A phenylalanine on the surface of Spore-associated protein A, from Streptomyces, was the landmark of this binding site. The starting design, an 85-residue minibinder, surrounded that ring with hydrophobic side chains and paired its own first strand with a nearby strand of the target. All structures and binding outcomes described here were computed, not measured.

Target sequence: MLTAASLALATPASAAGGIVPYNGACGSGYSVIDYKNISLFGGSDSATVYLTYNGRKNCAVTIQFRTDYKVDMKAAIRVSGGAWDIDSGDYYHYAGPVYTLTNSAGQCVDWYGGFHGIYDGEDNSHCG

Starting design: GRRIFVDADKWAEYLALVAKEMSEEDAERLIEAVMKAKSARDVLEGLKRFNVRPKVPPRKAEEAGKRVREYYRELRKALKKVENQ

Co-folded model of the target and the binder:
């Protein structure tokens, strides 16, 4: 039987090629709407930051390829111009979830993931 | 818009540990590629040329030997030049 992650998303390939599958950490009602992959050495070491949305707020989570030791990781999000929600530290699996602090429907968001001190994301994105 | 940026201290620490797992010749080639980069994006693209499967253990303090410290100093200096590029 395939997992929901394997079937529910046109999804990053599990453990191959650098993209790490979304793990559902944003919770019920949130669906993936974007991602960035932080791929090192052509995908031999990687983390993926996901941007999700539930119709009212956005959430971000950064998930690494490995699970066997802690890595410096970050997830960060805000409504553009507003206050950040940030989770940063040394993690085995993922940083986040982090949420826009207010309703972000129809508003631009800034969001980033971090992995080994490398950050990728967008400013002023998903504005509508 | 899309933005890629780096923390040069953190990235240098990671790359120094990776470089320890390489031959000294390949580590020197990696450092040179980082030194020649004009942006964080150039560093990421340059790293694709190395056929490395990093095994970075969670023992940074125990792994802080002379070779790692030398690699770290060189990489940090180079990455500081591209930290805001």
């Amino acid at each position: 039987m395939l997992t929901a992650a394997s079937l529910a998303l046109a999804t990053p390939a599990s453990a191959a090629g650098g993209i790490v599958p979304y793990n559902g950490a944003c919770g019920s009602g949130y669906s993936v709407i974007d991602y960035k992959n932080i791929s090192l050495f052509g995908g031999s070491d990687s983390a993926t930051v996901y941007l999700t949305y539930n119709g009212r707020k956005n959430c971000a989570v950064t998930i690494q390829f490995r699970t066997d030791y802690k890595v410096d990781m970050k997830a960060a999000i805000r409504v553009s111009g507003g206050a950040w929600d940030i989770d940063s530290g040394d993690y085995y699996h993922y940083a986040g979830p982090v949420y826009t602090l207010t309703n972000s429907a129809g508003q631009c968001v800034d969001w980033y993931g971090g992995f080994h001190g490398i950050y990728d994301g967008e400013d002023n994105s998903h504005c509508g | 818009g899309r933005r890629i940026f780096v923390d040069a201290d953190k990235w240098a620490e990671y790359l120094a540990l990776v470089a320890k797992e390489m031959s000294e010749e390949d580590a020197e080639r990696l450092i040179e590629a980082v030194m020649k980069a004009k942006s964080a994006r150039d560093v990421l693209e340059g790293l694709k040329r190395f056929n490395v499967r990093p095994k970075v253990p969670p023992r940074k303090a125990e792994e802080a030997g002379k070779r790692v410290r030398e690699y770290y100093r060189e990489l940090r200096k180079a990455l500081k030049k591209v930290e805001n590029q």

Each design was built from, and compared with, the best one so far, called the incumbent.

## Design 1: Y14I

Y14I greatly reduced predicted binding. In the binder's first helix, Tyr14 had rested against target Leu40, Phe41 and His116 and hydrogen-bonded to Asp45. Isoleucine is hydrophobic but lacks both the reach and the hydroxyl, which may be why no reliable complex was modelled.

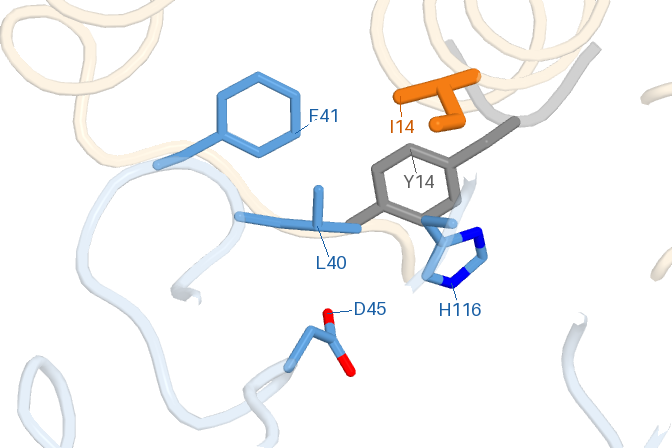
Y14I beside target Leu40, Phe41, Asp45 and His116, with the old side chain gray, the new one orange and target residues blue. In every panel, a dashed line is a polar contact in that particular model; the text follows the consensus of the predictions, so the two can differ.

## Design 2: R3M/D7E/L47H/F50L

R3M/D7E/L47H/F50L ranked far lower than the incumbent. Binder Arg3 and Asp7 had made backbone hydrogen bonds to target Gly121 and Gly117, while binder Leu47 and Phe50 helped enclose target Phe41. A polar histidine and a smaller leucine may have spoiled that enclosure, but the variant's placement was uncertain and no replacement could be singled out.

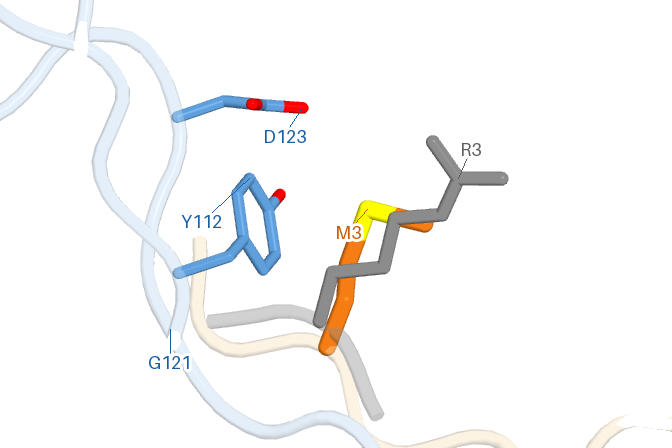
R3M with target Tyr112, Gly121 and Asp123.

## Design 3: K55Q

K55Q left predicted binding essentially unchanged, and the incumbent stayed. Lysine and glutamine in this binder loop both only grazed target Arg66, so the positive charge seemed to matter little.

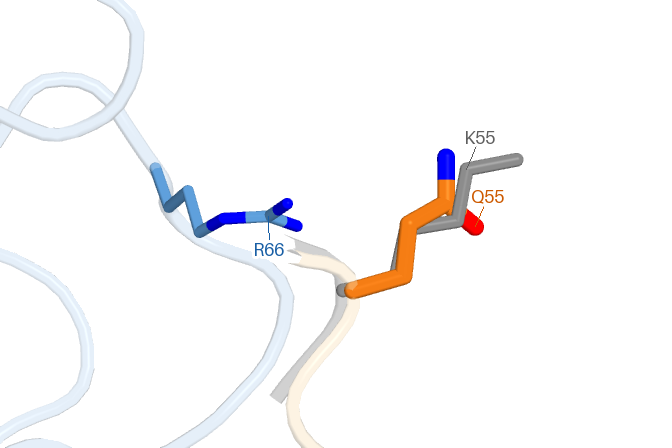
K55Q near target Arg66.

## Design 4: P54Q

P54Q gave a poorer predicted binder. The binder's loop proline had touched target Phe41 and bonded through its backbone to Arg66; glutamine did neither. Binder Leu15 and Leu30 also left Phe41, although binder Arg2 gained a backbone hydrogen bond to target Glu122. The rigid proline probably helped shape the pocket around the ring.

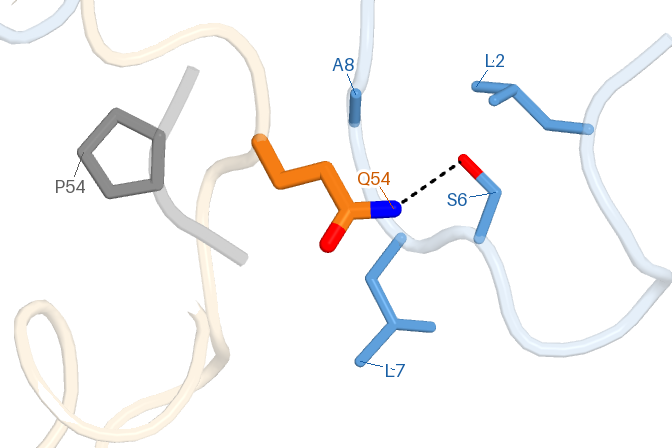
P54Q, with the old binder laid onto the new pose and target Leu2, Ser6, Leu7 and Ala8 drawn.

## Design 5: R2Y/I4F/K10Y/R53L

R2Y/I4F/K10Y/R53L was expected to reduce affinity sharply. The tyrosines removed two salt bridges, from binder Arg2 to target Asp120 and from binder Lys10 to target Asp72. Binder Ile4 had also leaned on Asp120, and binder Arg53 had skimmed target Ser44. Lost charge pairing was a plausible cause, though there was no dependable structure to check.

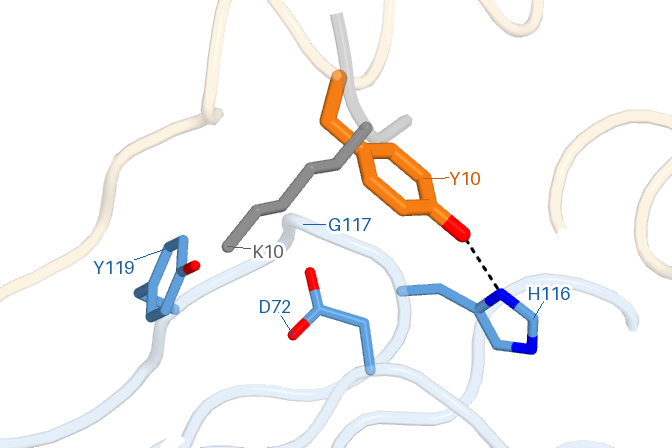
K10Y with target Asp72, His116, Gly117 and Tyr119.

## Design 6: R3Y

With R3Y, predicted binding was reduced. This binder strand position kept its backbone bond to target Gly121, but the tyrosine lay along Gly121, Glu122 and Asp123, whereas arginine had lain against Tyr112. The new contacts apparently did not make up for the loss of an arginine beside an aromatic ring and an acidic stretch.

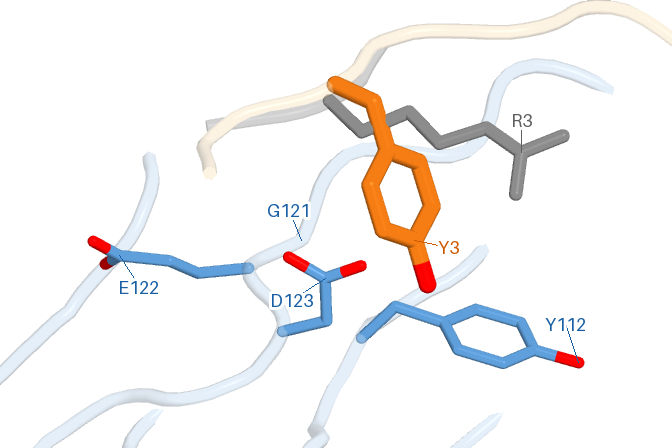
R3Y with target Tyr112, Gly121, Glu122 and Asp123.

## Design 7: Y14Q

Y14Q ranked lower. Glutamine still reached target His116 but gave up Leu40, Phe41 and the hydrogen bond to Asp45. Binder Leu30 and Phe50 also lost Phe41, and binder Pro54 its bond to target Arg66, while binder Arg2 gained one to target Glu122. The tyrosine thus appeared to organize its neighbours as well.

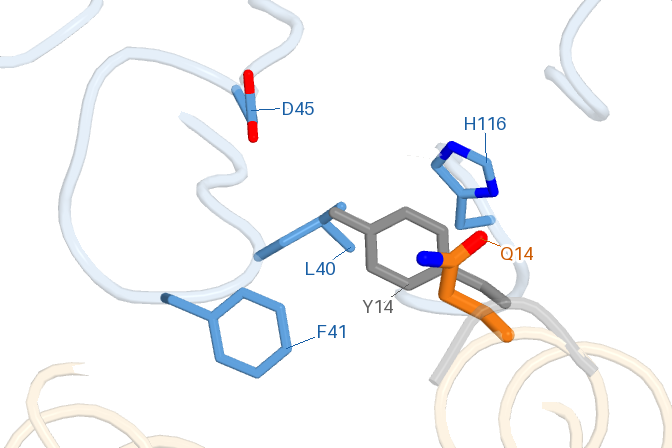
Y14Q with target Leu40, Phe41, Asp45 and His116.

## Design 8: R3L/D7A/L15M/P58F

R3L/D7A/L15M/P58F was a much poorer predicted binder. In the incumbent, Arg3 had met target Tyr112, Asp7 had bonded to target Gly117, Leu15 had touched target Phe41, and Pro58 had brushed target Tyr69 and Lys70. The variant could not be placed with confidence, leaving the damaging replacement unidentified.

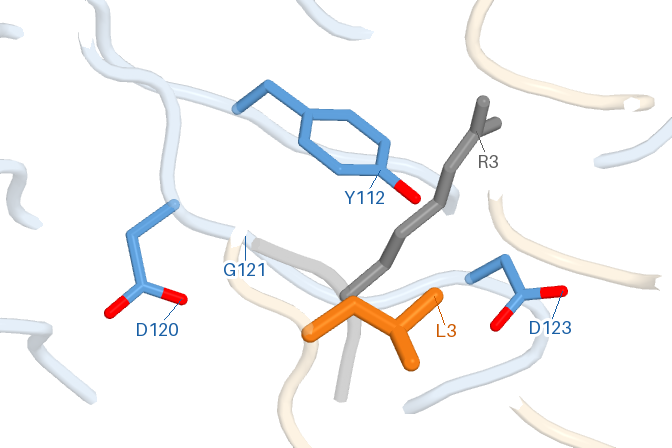
R3L with target Tyr112, Asp120, Gly121 and Asp123.

## Design 9: V6T/D7L/L44Y/P54D

Predicted binding fell steeply with V6T/D7L/L44Y/P54D. Polar groups replaced binder Val6, which had covered target Ile118, and binder Pro54, which had bordered target Phe41. Burying such groups is usually costly. However, the binder's Asp7 loop and peripheral Leu44 changed too, and no trustworthy complex emerged to separate the effects.

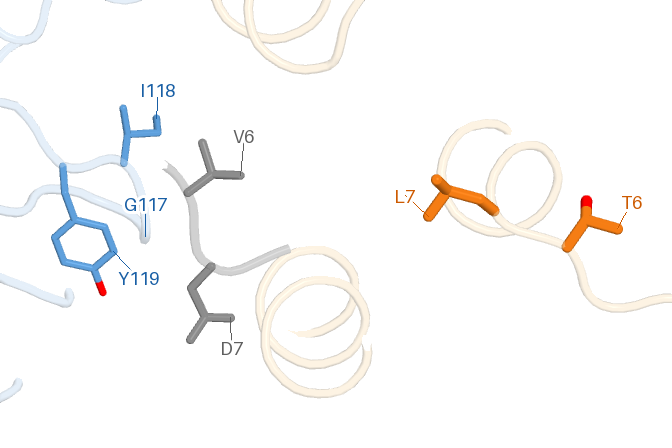
V6T and D7L near target Gly117, Ile118 and Tyr119, with the variant laid onto the earlier design's pose.

## Design 10: L44K/L47F/V52L/R53L

L44K/L47F/V52L/R53L was expected to reduce affinity. Lys44, in the binder's third helix, gained a salt bridge to target Asp120, a hydrogen bond to the Asn37 backbone and contacts with Ile38 and Ile118. But binder positions 47 and 52 let go of target Phe41, and the binder loop lost its backbone bonds to target Ser44 and Arg66. Binder Arg3 also came near the like-charged target Arg78. These costs apparently outweighed the gains.

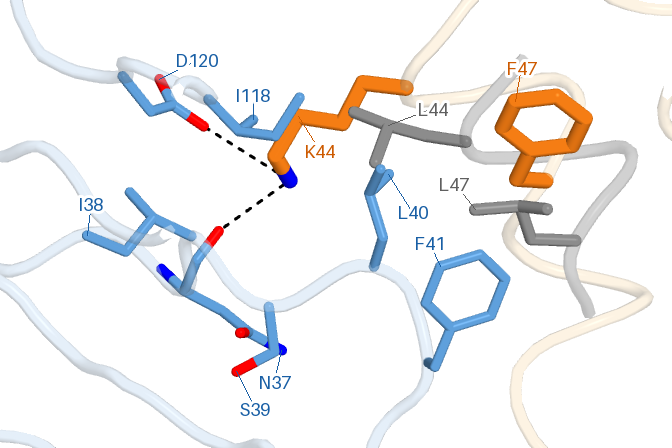
L44K and L47F with target Asn37, Ile38, Leu40, Phe41, Ile118 and Asp120.

## Design 11: R3Q/K10R/L44Q/F50Y

R3Q/K10R/L44Q/F50Y ranked far below the incumbent. The binder kept a positive charge at position 10, which had faced target Asp72, but lost the arginine beside target Tyr112 and became more polar near target Leu40 and Phe41. With the binding mode unresolved, contacts could not explain the drop.

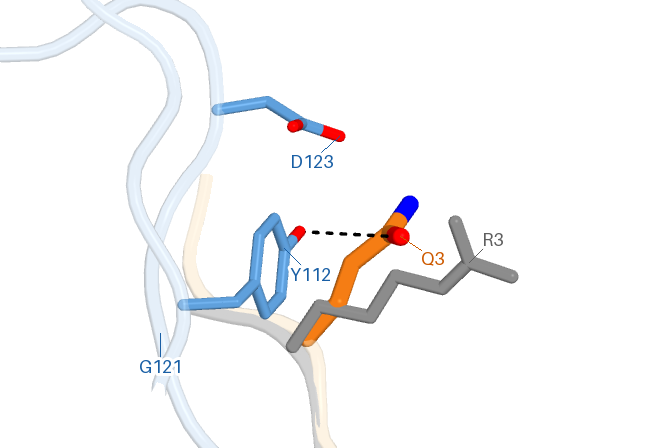
R3Q with target Tyr112, Gly121 and Asp123.

## Design 12: R2T/F5A/L30V/V56M

R2T/F5A/L30V/V56M strongly reduced predicted binding. Binder Ala5 kept the backbone bond to target Tyr119 but lacked the ring that had covered Tyr112 and Tyr119. Binder Thr2 hydrogen-bonded to target Lys36 but forfeited the salt bridge to Asp120. Binder Val30 fell short of target Phe41, while binder Met56 picked up target Tyr69. Together, the changes suggested that strand pairing needed side-chain support.

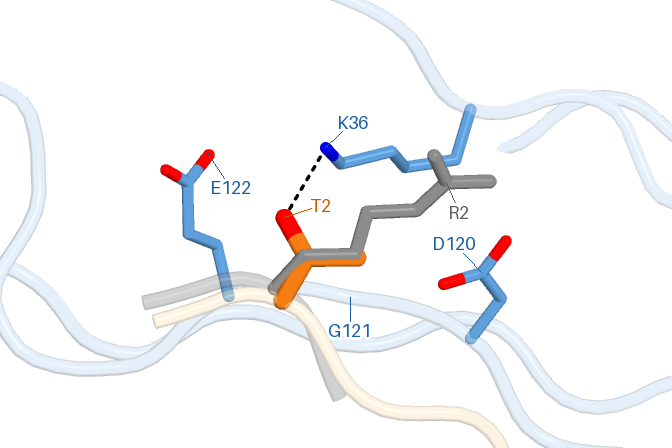
R2T with target Lys36, Asp120, Gly121 and Glu122.

## Design 13: Y14W

Y14W made a poorer predicted binder. Tryptophan retained target Leu40 and His116 but missed Phe41 and Asp45. Binder Leu15 and Val52 also parted from Phe41, and binder Pro54 lost its bond to target Arg66. An aromatic ring alone seemed insufficient: of the residues tried here, only tyrosine was seen to join hydrophobic contact with the bond to Asp45.

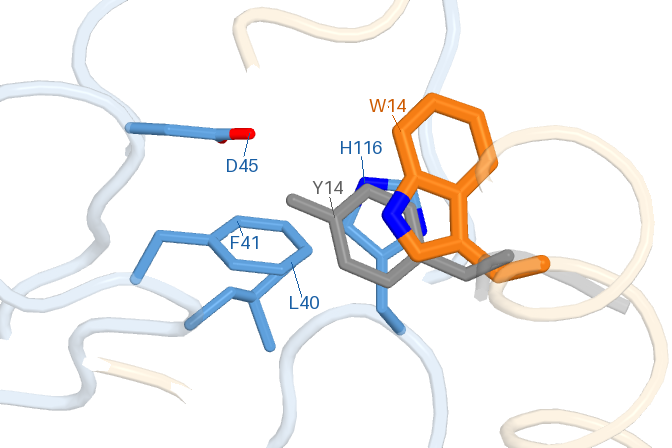
Y14W with target Leu40, Phe41, Asp45 and His116.

## Design 14: W11F

W11F greatly improved predicted binding and became the incumbent. Trp11, in the binder's first helix, had touched only target Ile118. Phenylalanine kept that contact, added Leu40 and His116, and formed a backbone-to-backbone hydrogen bond with His116. The smaller side chain probably let the helix settle closer to this target loop.

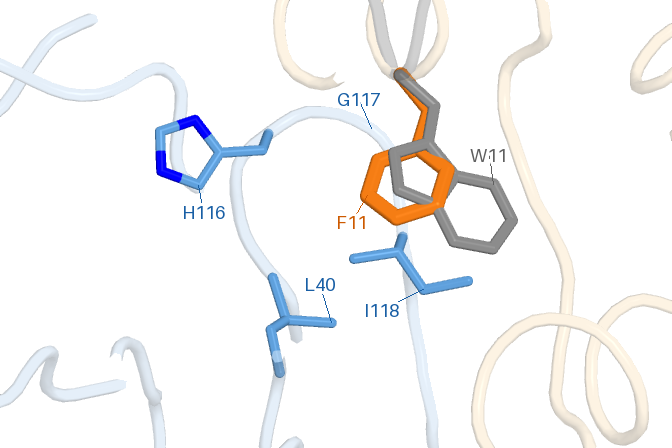
W11F with target Leu40, His116, Gly117 and Ile118.

## Design 15: V43L

V43L, added on top of W11F, ranked about level with the incumbent and was not kept. Neither valine nor leucine at this position in the binder's third helix made lasting contact with the target.

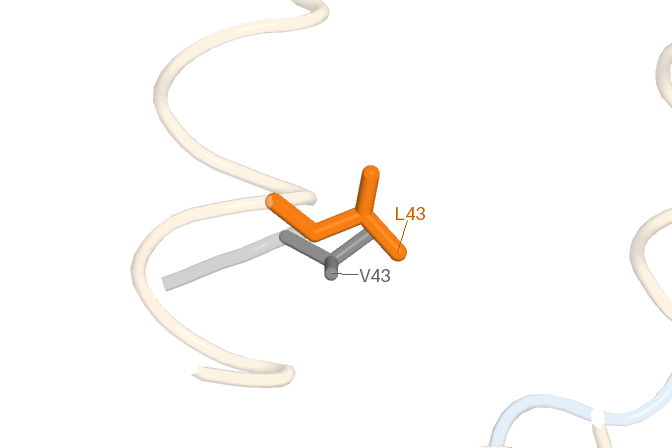
V43L, with no target residue close enough to be drawn.

## Design 16: R2K/R3I/K10H/P58V

A large loss of affinity was expected from R2K/R3I/K10H/P58V. The incumbent's Arg2, Arg3 and Lys10 had formed salt bridges with target Asp120, Asp123 and Asp72, respectively, while its Pro58 only grazed target Tyr69. Of the replacements, only lysine remained reliably positive. Weaker charge pairing was a likely contributor, although the complex could not be modelled convincingly.

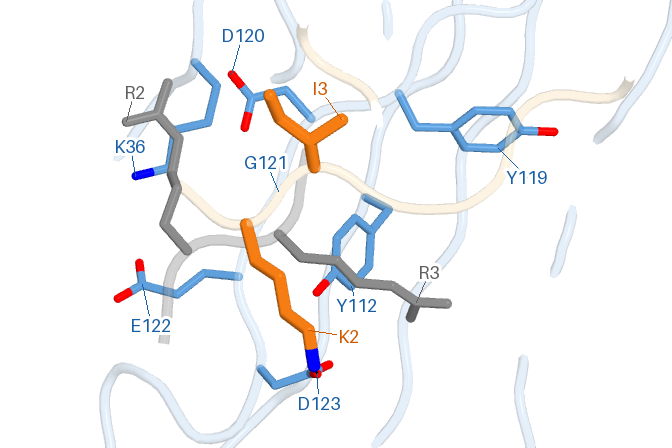
R3I and R2K with target Lys36, Tyr112, Asp120, Glu122 and Asp123.

## Design 17: F11T/E13N/K20E/E74R

F11T/E13N/K20E/E74R ranked higher, and all four replacements were carried forward. Binder Thr11 stayed against target Ile118 and traded the ring's contacts with Leu40 and His116 for hydrogen bonds to the backbone of His116 and Gly117. A short side chain bearing both a hydroxyl and a methyl plausibly suited exposed backbone next to an isoleucine. Meanwhile, binder Leu15 lost target Phe41 and binder Leu44 lost target Ile118. The other replacements, in the first and fourth helices, stayed clear of the target but could have acted through charge or folding, so the gain could not be assigned to Thr11 alone.

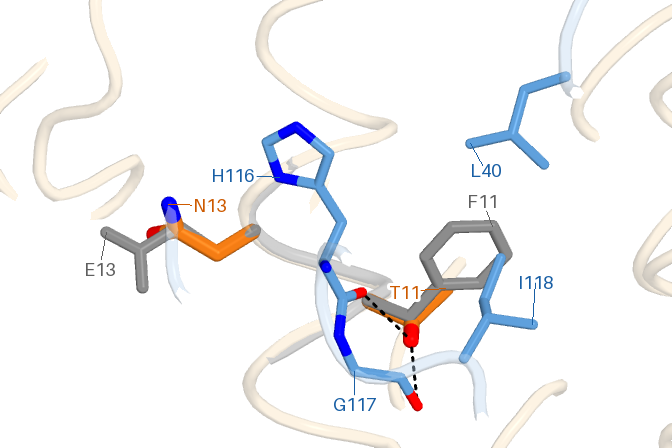
F11T and E13N with target Leu40, His116, Gly117 and Ile118.

## Design 18: R53T

Predicted binding was about the same after R53T, so the incumbent remained. Threonine rested on target Ser44 as arginine had, and neighbouring binder Val52 gained a backbone hydrogen bond to that serine. This loop contact did not seem to need a long, charged side chain.

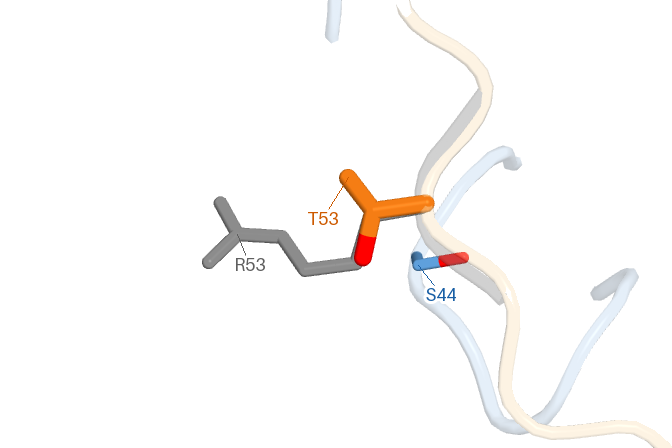
R53T beside target Ser44.

## Design 19: F5Y/D7G/T11K/R53K

F5Y/D7G/T11K/R53K produced a far poorer predicted binder, with no clear placement on the target. A long lysine replaced the binder threonine that had bonded to target His116 and Gly117, and glycine may have loosened the loop after the binder's strand. The more conservative replacements, facing target Tyr112, Tyr119 and Ser44, could also have contributed.

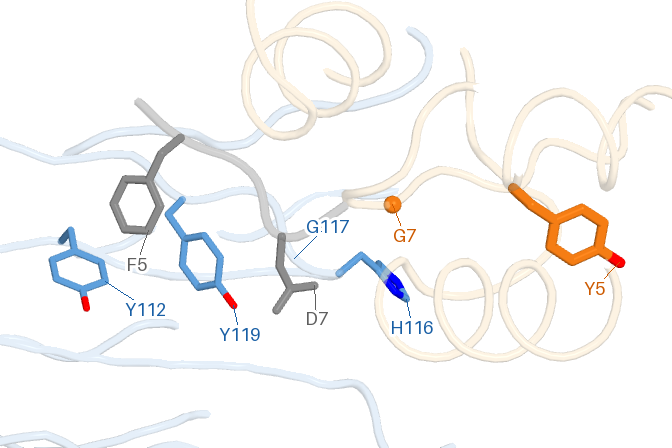
F5Y and D7G near target Tyr112, His116, Gly117 and Tyr119, with the variant laid onto the earlier design's pose.

## The final design

Design 17 was the best overall and ranked far higher than the start, from which it differed by W11T/E13N/K20E/E74R. Its interface was predicted with confidence.

Final sequence: GRRIFVDADKTANYLALVAEEMSEEDAERLIEAVMKAKSARDVLEGLKRFNVRPKVPPRKAEEAGKRVREYYRRLRKALKKVENQ

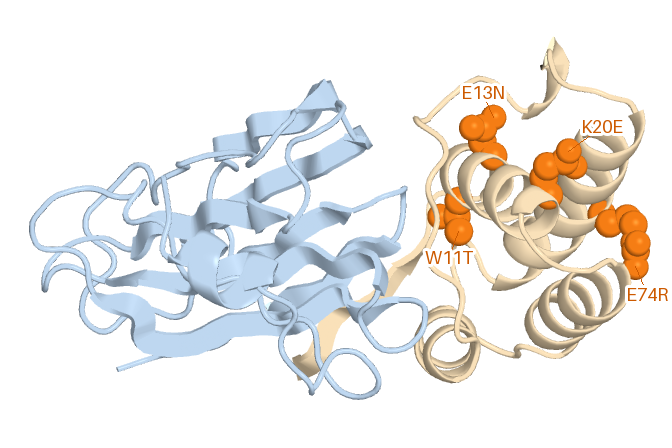
The whole final complex, with the target pale blue, the binder pale orange and side chains that differ from the start as orange spheres.

## What the target wanted

The predictions favored a binder strand paired through its backbone with target Tyr119, Gly121 and Asp123, followed by a loop bonded to Gly117. Along that strand, binder Phe5 supplied a ring for target Tyr112 and Tyr119, and binder Val6 a small hydrophobic group for target Ile118. Positive side chains at binder positions 2, 3 and 10 met target Asp120, Asp123 and Asp72, although only position 3 was tested alone.

In the binder's first helix, the predictions preferred tyrosine at position 14, spanning target Leu40, Phe41 and His116 and bonding to Asp45. Position 11 fared better with something smaller than tryptophan that could engage the target's His116 loop: phenylalanine, or threonine alongside three other replacements. Hydrophobic binder residues Val18, Leu47, Phe50 and Val52 completed the pocket for target Phe41, with proline preferred to glutamine at nearby position 54.

Binder positions 43, 53 and 55 tolerated the single replacements tried. The changes to avoid, by these predictions, were replacing binder Tyr14, Arg3 or Pro54 and, on the less direct evidence of combined replacements, removing the salt bridges, trimming binder Phe5 or making the pocket around target Phe41 more polar.